Designing a minibinder against an FtsQ/DivIB domain protein

The surface covered by the binder combined an exposed strand edge, its neighbouring loops and a leucine-rich helical face bordered by arginines. It belonged to a cell division protein containing an FtsQ/DivIB C-terminal domain, from unclassified Desulfuromonadales. The binder, 65 residues long, laid its fourth strand along that edge and its helix across the leucines.

Target sequence: MLDAGDRLDYPLISGIDRQLLLDQPEQARELLLGALGLLSELAQRRVFGLDQVSELRVTPQEGITLYTYRGGVPVRFGQNGYRTKLDRLERIYRELQPRLAAIDYIDLNVVERVIVKLESHRNRGRG

Starting binder sequence: MEKFFFKKKIDDLDIYFKIYENPKELFAYIKDKDLKIYIRIRYENPEEVKEIIKFFEEIIKEYLR

Predicted complex (target, then binder):
């Protein structure tokens, strides 16, 4: 029924540190709950919602990095403040969406702004 | 290459587990009306699988509360 390769129907959570989960489950728990909370928040959003998300990569060092479904653009959320960061992203996302292929990354893990890095070392399309 | 599949129900949520041997990966699939996700974790020893499954069950139960 469900398959590991079925990416069109479900976003993927990845990057979870096996060793952290087994050795320090409370820290791994907080990371996973954060990712699930972000997905729950995305499920309520209209401008940048679940249909825009391919993957959440979750690590203790970087926190959450979200990859867009179209273009595979990394969006850095960091360790906290996901609602506020989503609010900031949504304010500009309609202008960014048609240009995702030209964007190298979006960094929301900065104080009160959004950094959009345009592609400077050609990020080849995948196909 | 060995693959195990089973389902667990936590409250009103079905969680599906697939456990692979090559590569050693565990997938937890959560299929809810408003939340559909895959969670992937690499494991090294078969004994870890039980711990990982318990961890996911506890997290999902807390999340749904």
């Amino acid at each position: 029924m469900l398959d590991a390769g079925d990416r069109l129907d479900y976003p993927l959570i990845s990057g979870i540190d096996r060793q952290l989960l087994l050795d320090q489950p409370e820290q791994a728990r907080e990371l996973l709950l954060g990712a699930l909370g972000l997905l729950s928040e995305l499920a309520q959003r209209r401008v940048f919602g679940l249909d825009q998300v391919s993957e959440l990569r979750v690590t203790p060092q970087e926190g959450i990095t979200l990859y867009t479904y179209r273009g595979g653009v990394p969006v850095r959320f960091g360790q906290n403040g996901y609602r506020t960061k989503l609010d900031r992203l949504e304010r500009i996302y309609r202008e960014l969406q048609p240009r995702l292929a030209a964007i190298d990354y979006i960094d929301l893990n900065v104080v009160e702004r959004v950094i959009v890095k345009l592609e400077s070392h050609r990020n080849r399309g995948r196909g | 290459m060995e693959k195990f599949f089973f389902k667990k129900k936590i409250d009103d949520l079905d969680i599906y587990f697939k456990i692979y041997e090559n590569p050693k990966e565990l997938f937890a699939y959560i299929k809810d009306k408003d939340l559909k996700i895959y969670i992937r974790i690499r494991y090294e020893n078969p004994e870890e699988v039980k711990e990982i499954i318990k961890f996911f069950e506890e997290i999902i139960k807390e999340y749904l509360r």

In each round, a script made one or more mutations in the running best, and the variant was compared with that design. All structures and effects on binding came from computation, with no experimental measurement.

Round 1 combined Y29V, E48N, F55L and F56D. Binder Tyr29 had hydrogen-bonded to the backbone of target Ala4, and binder Glu48 had formed a salt bridge with target Arg18 while touching Leu22. Binder Phe55 had covered the target's Leu21, Pro25, Ala28, Arg29 and Leu32, with binder Phe56 also reaching Leu32. The variant ranked worse and could not be placed reliably on the target. Removing a charge pair while weakening a hydrophobic patch was a plausible cause, though no single mutation could be blamed.

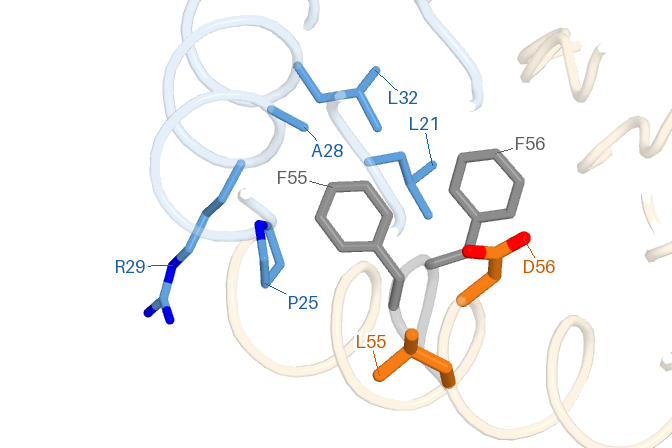
F55L and F56D laid onto the earlier pose near target Leu21, Pro25, Ala28, Arg29 and Leu32, with old side chains gray, new ones orange and target residues blue. Here and below, any dashes link polar atoms that lie close in one sampled model; the description keeps to bonds found in a majority of the models.

Round 2 made I52M in the binder's helix, where the isoleucine had only grazed target Leu21. The mutation was expected to help and entered the running best. Methionine lay against both Arg18 and Leu21 of the target, so its longer, flexible chain probably filled space that the branched isoleucine could not. Elsewhere, binder Ile39 lost touch with target Leu32, and binder Arg40 lost a backbone hydrogen bond to target Ile13.

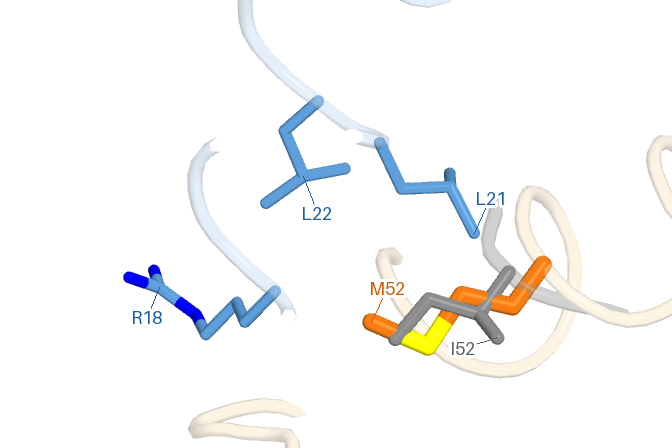
I52M beside target Arg18, Leu21 and Leu22.

Round 3 introduced Y16E on the binder's second strand, replacing a tyrosine with no lasting target contact. It ranked better and was kept. The glutamate had no stable partner either, but other contacts shifted: binder Tyr29 replaced binder Lys31 against target Tyr10, and binder Ile39 regained target Leu32. These indirect changes did not clearly explain the gain.

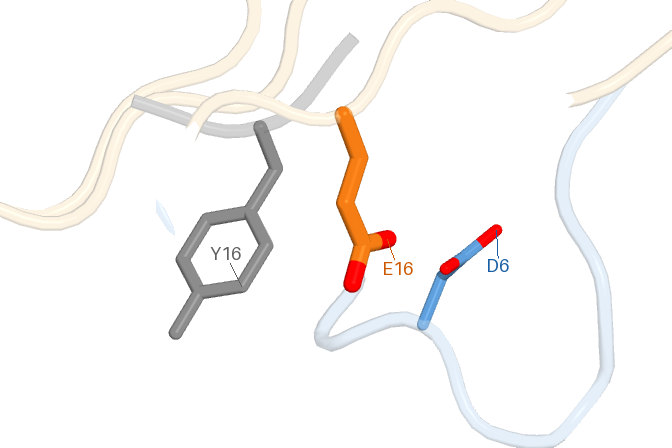
Y16E shown with target Asp6.

In round 4, I41V shortened a residue on the binder's fourth strand that had touched target Arg18 and Leu21. The mutation was predicted to be tolerated, with no gain, and was not kept. Valine held on to Leu21 alone, suggesting that the extra methyl group contributed little.

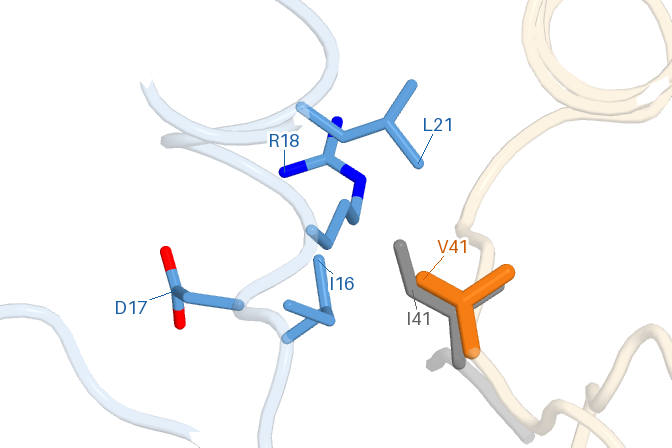
I41V near target Ile16, Asp17, Arg18 and Leu21.

Round 5 made E44D in a binder loop, where the glutamate had rested against target Arg18. This was expected to hurt. Yet the aspartate still touched Arg18 and even formed a salt bridge with it. The contacts did not explain the decline, and an added salt bridge was evidently no guarantee of a better prediction.

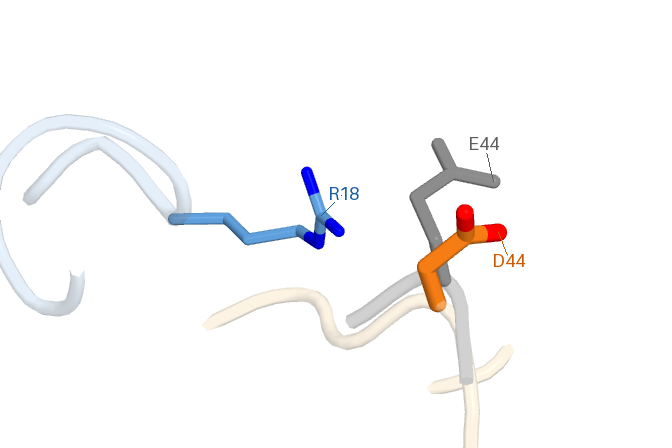
E44D beside target Arg18.

Round 6 brought together M1V, E44R, E48R and E62D. Binder Met1 had no regular target partner, and binder Glu44 had touched target Arg18. Binder Glu48 had paired with that arginine and touched target Leu22, while binder Glu62 had paired with target Arg29. The set was predicted to be severely damaging, and no dependable bound arrangement emerged. Two new positive charges near target Arg18 probably repelled it, although the mutations were not separated here.

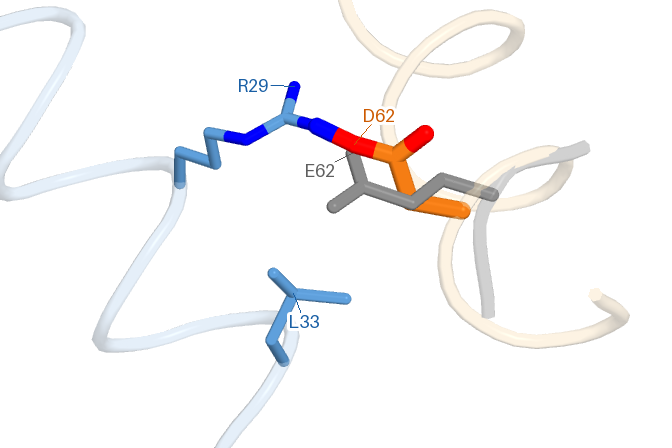
E62D with target Arg29 and Leu33.

Round 7 combined E16S, Y29N, E48Q and Y63A. Binder Glu16 had lacked a persistent contact, binder Tyr29 had touched target Tyr10, and binder Glu48 had engaged target Arg18 and Leu22. Binder Tyr63 had covered the target's Leu33, Leu36 and Gly37, hydrogen-bonding to Ser40 and the Leu36 backbone. The variant ranked far worse, and its position on the target was uncertain. Losing a salt bridge and an aromatic ring may have loosened both ends of the binder's helix.

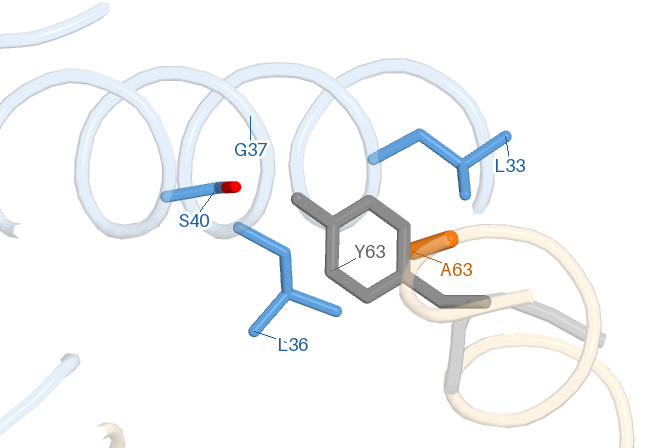
Y63A facing target Leu33, Leu36, Gly37 and Ser40.

In round 8, Y63F removed the hydroxyl from that same binder tyrosine, the group that had bonded to target Ser40 and the Leu36 backbone. The design ranked about level, leaving the running best unchanged. Phenylalanine lost the hydrogen bonds but stayed against target Leu33 and Leu36, which suggested that the ring mattered more than its polar tip.

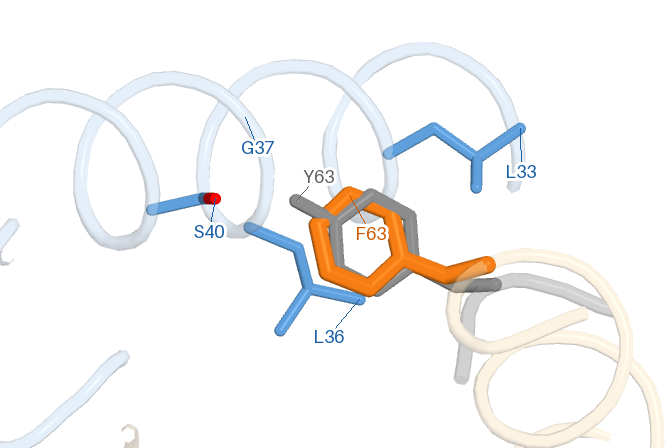
Y63F facing target Leu33, Leu36, Gly37 and Ser40.

Round 9 made E48Q alone, at the binder glutamate that had paired with target Arg18 and touched Leu22. It was expected to hurt badly. Glutamine still lay against Arg18, but the salt bridge and the Leu22 contact disappeared, and binder Ile41 and Met52 also left the arginine. New backbone hydrogen bonds from binder Arg42 did not compensate. Because glutamine is nearly the size of glutamate, the missing charge was the likely cause. The same loss could have contributed in rounds 1, 6 and 7.

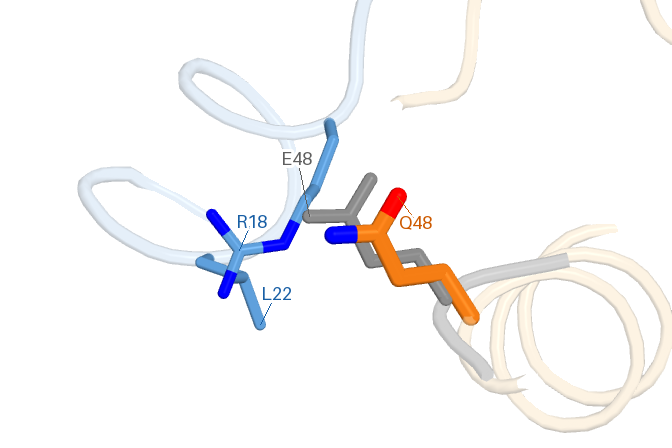
E48Q beside target Arg18 and Leu22.

Round 10 isolated E62D, shortening the binder glutamate that had formed a salt bridge with target Arg29. The change was predicted to be neutral and was not adopted. Aspartate kept no consistent contact with the target, so this bridge appeared dispensable, perhaps because water could satisfy both charges about as well. The result also made E62D an unlikely main cause of the decline in round 6.

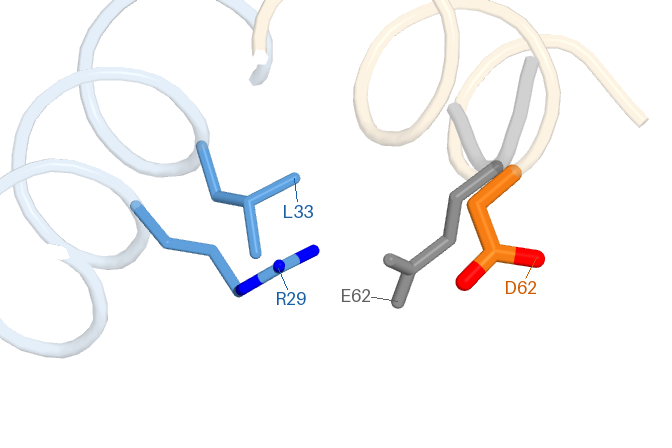
E62D near target Arg29 and Leu33.

Round 11 placed K3Y on the binder's first strand, where the lysine had paired with target Asp3. The ranking hardly moved, and the running best stood. Tyrosine found no lasting partner, so here too a salt bridge seemed to have contributed little.

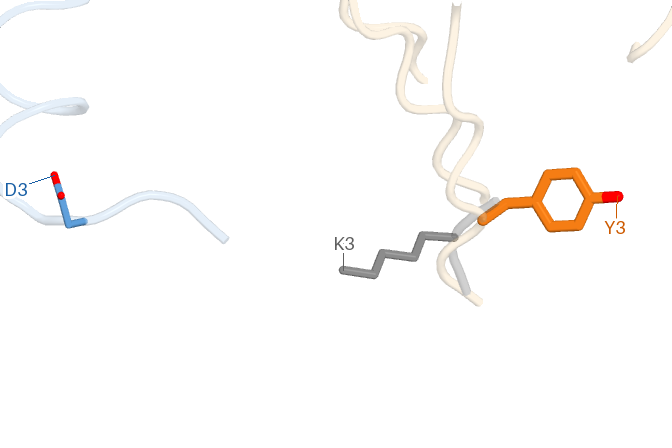
K3Y with target Asp3.

Round 12 made Y63I, replacing the binder tyrosine that had covered target Leu33, Leu36 and Gly37 and bonded to Ser40 and the Leu36 backbone. The mutation was predicted to be damaging. Isoleucine reached only Leu36. Since phenylalanine had given up the same hydrogen bonds without penalty, the likely problem was that a short, branched chain covered less of the patch than a ring.

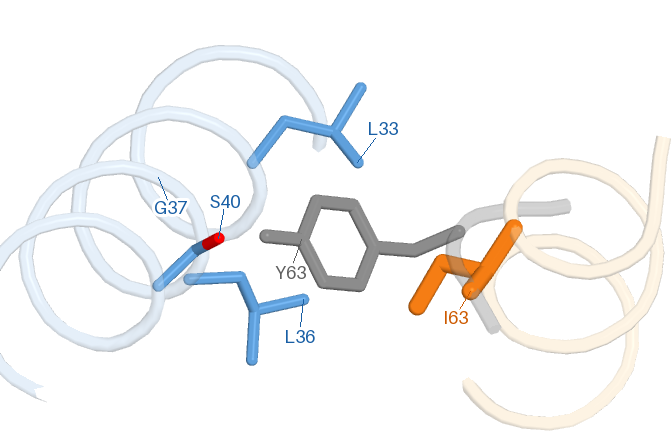
Y63I facing target Leu33, Leu36, Gly37 and Ser40.

Round 13 introduced Y38Q on the binder's fourth strand. The tyrosine had touched target Leu2, Arg7, Tyr10 and Leu12, while its backbone paired with target Pro11 and Ile13. The variant ranked better and became the running best. Glutamine preserved all of these but the Leu2 contact and added hydrogen bonds to the backbone of target Arg7 and Tyr10. Its amide, able both to donate and to accept hydrogen bonds, probably suited the exposed backbone of this loop. Binder Glu16 also gained a salt bridge with target Arg7.

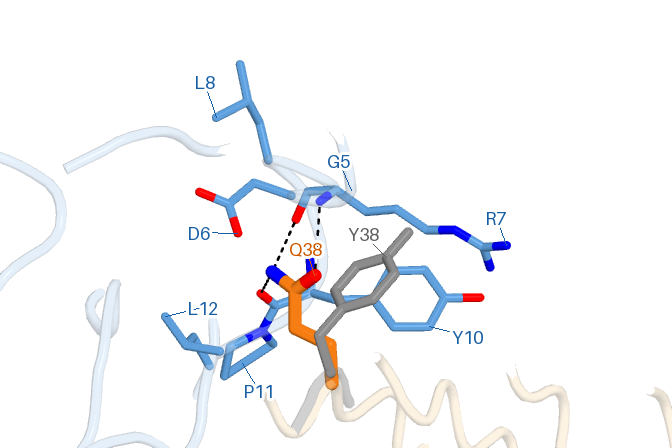
Y38Q among target residues including Arg7, Tyr10, Pro11 and Leu12.

Round 14 applied Y63F to the new running best, in which the tyrosine had touched target Leu33 and Leu36 and hydrogen-bonded to Ser40. It was again predicted to be tolerated without benefit, and the tyrosine stayed. The phenyl ring contacted target Leu33, Leu36, Gly37 and Ser40, supporting the inference that the hydroxyl was optional.

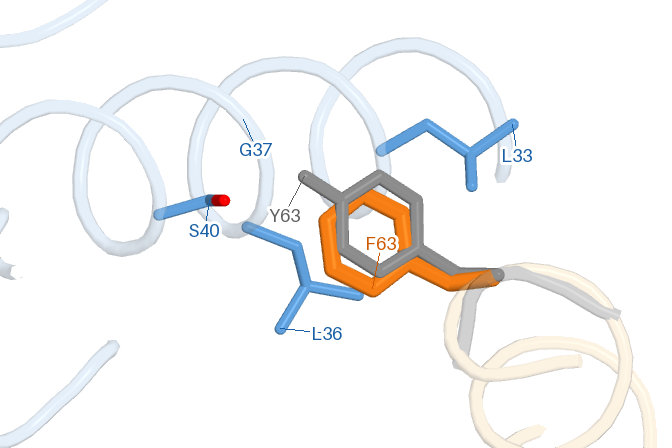
Y63F with target Leu33, Leu36, Gly37 and Ser40.

Round 15 combined K31R, I37G, I59V and Y63F. Binder Lys31 had touched target Tyr10, binder Ile37 had met target Ile13 and Leu39, and binder Ile59 had lain against target Arg29, Leu32 and Leu33. Binder Tyr63 had engaged target Leu33, Leu36 and Ser40. The combination was predicted to be advantageous, and all four mutations were carried forward.

The new arginine hydrogen-bonded to target Tyr10, though it sat near the like charge of target Arg7. Glycine only brushed the target, valine kept its predecessor's partners, and phenylalanine covered target Leu33, Leu36 and Gly37. The new hydrogen bond may have helped, but the gain could be assigned only to the group.

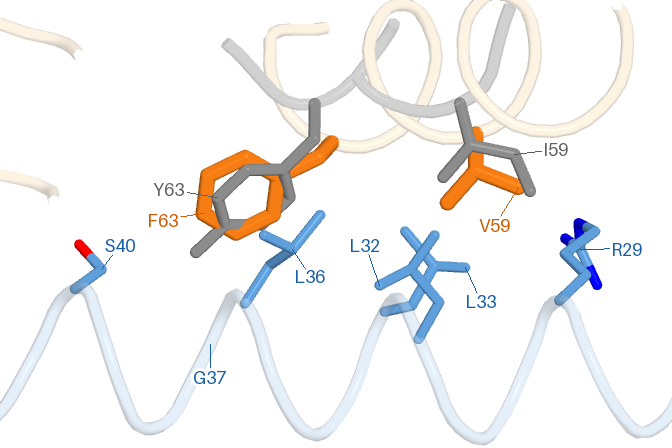
Y63F and I59V along target Arg29, Leu32, Leu33, Leu36, Gly37 and Ser40.

Round 16 made D14E on the binder's second strand, where the aspartate had no sustained target contact. The mutation was expected to help and was retained. Glutamate likewise had no direct partner. Binder Glu16 recovered its salt bridge with target Arg7, lost in the previous round, while binder Tyr29 reached that arginine and binder Ile30 reached target Leu36. An indirect adjustment was possible, but the contacts did not reveal how it arose.

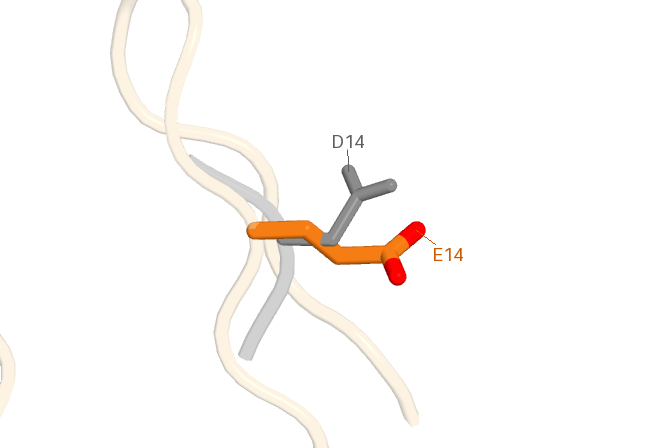
D14E, with no target residue close enough to be drawn.

Round 17 returned to E44D, with the binder glutamate now both touching target Arg18 and forming a salt bridge to it. The variant ranked about the same and was not kept. Aspartate preserved both interactions. The contrast with round 5 suggested that the cost of shortening this side chain depended on the surrounding design.

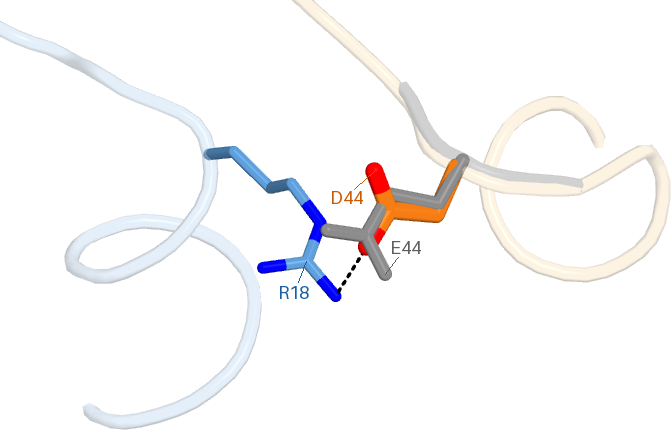
E44D next to target Arg18.

The overall best was the design from round 16, carrying D14E, Y16E, K31R, I37G, Y38Q, I52M, I59V and Y63F. It ranked far better than the start, and its interface was predicted with confidence.

Final binder sequence: MEKFFFKKKIDDLEIEFKIYENPKELFAYIRDKDLKGQIRIRYENPEEVKEMIKFFEEVIKEFLR

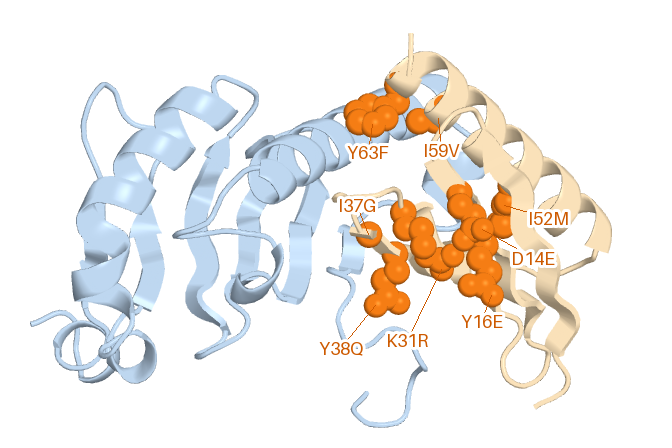
The whole final complex, with the target pale blue, the binder pale orange and side chains that differ from the start as orange spheres.

The predictions favored a binder that surrounded target Arg18 with negative charge and close packing. Glutamate at binder position 48 was the clearest requirement, glutamate was the safer acid at 44, and methionine at 52 reached both target Arg18 and Leu21. Along the strand edge, they favored backbone pairing together with glutamine at binder position 38, which bonded to the target's loop. Glutamates at binder positions 14 and 16 were also preferred, for less certain reasons.

Over the leucine-rich face, the favored design kept a hydrophobic binder helix, with phenylalanines at 55 and 56, valine at 59 and an aromatic ring at 63, although only the last position was varied alone. Salt bridges to target Asp3 and Arg29 appeared optional. The changes to avoid, according to the predictions, were neutralizing binder position 48, replacing the ring at 63 with a smaller aliphatic chain and, on the weaker evidence of combined mutations, placing positive charges beside target Arg18 or an acid against target Leu32.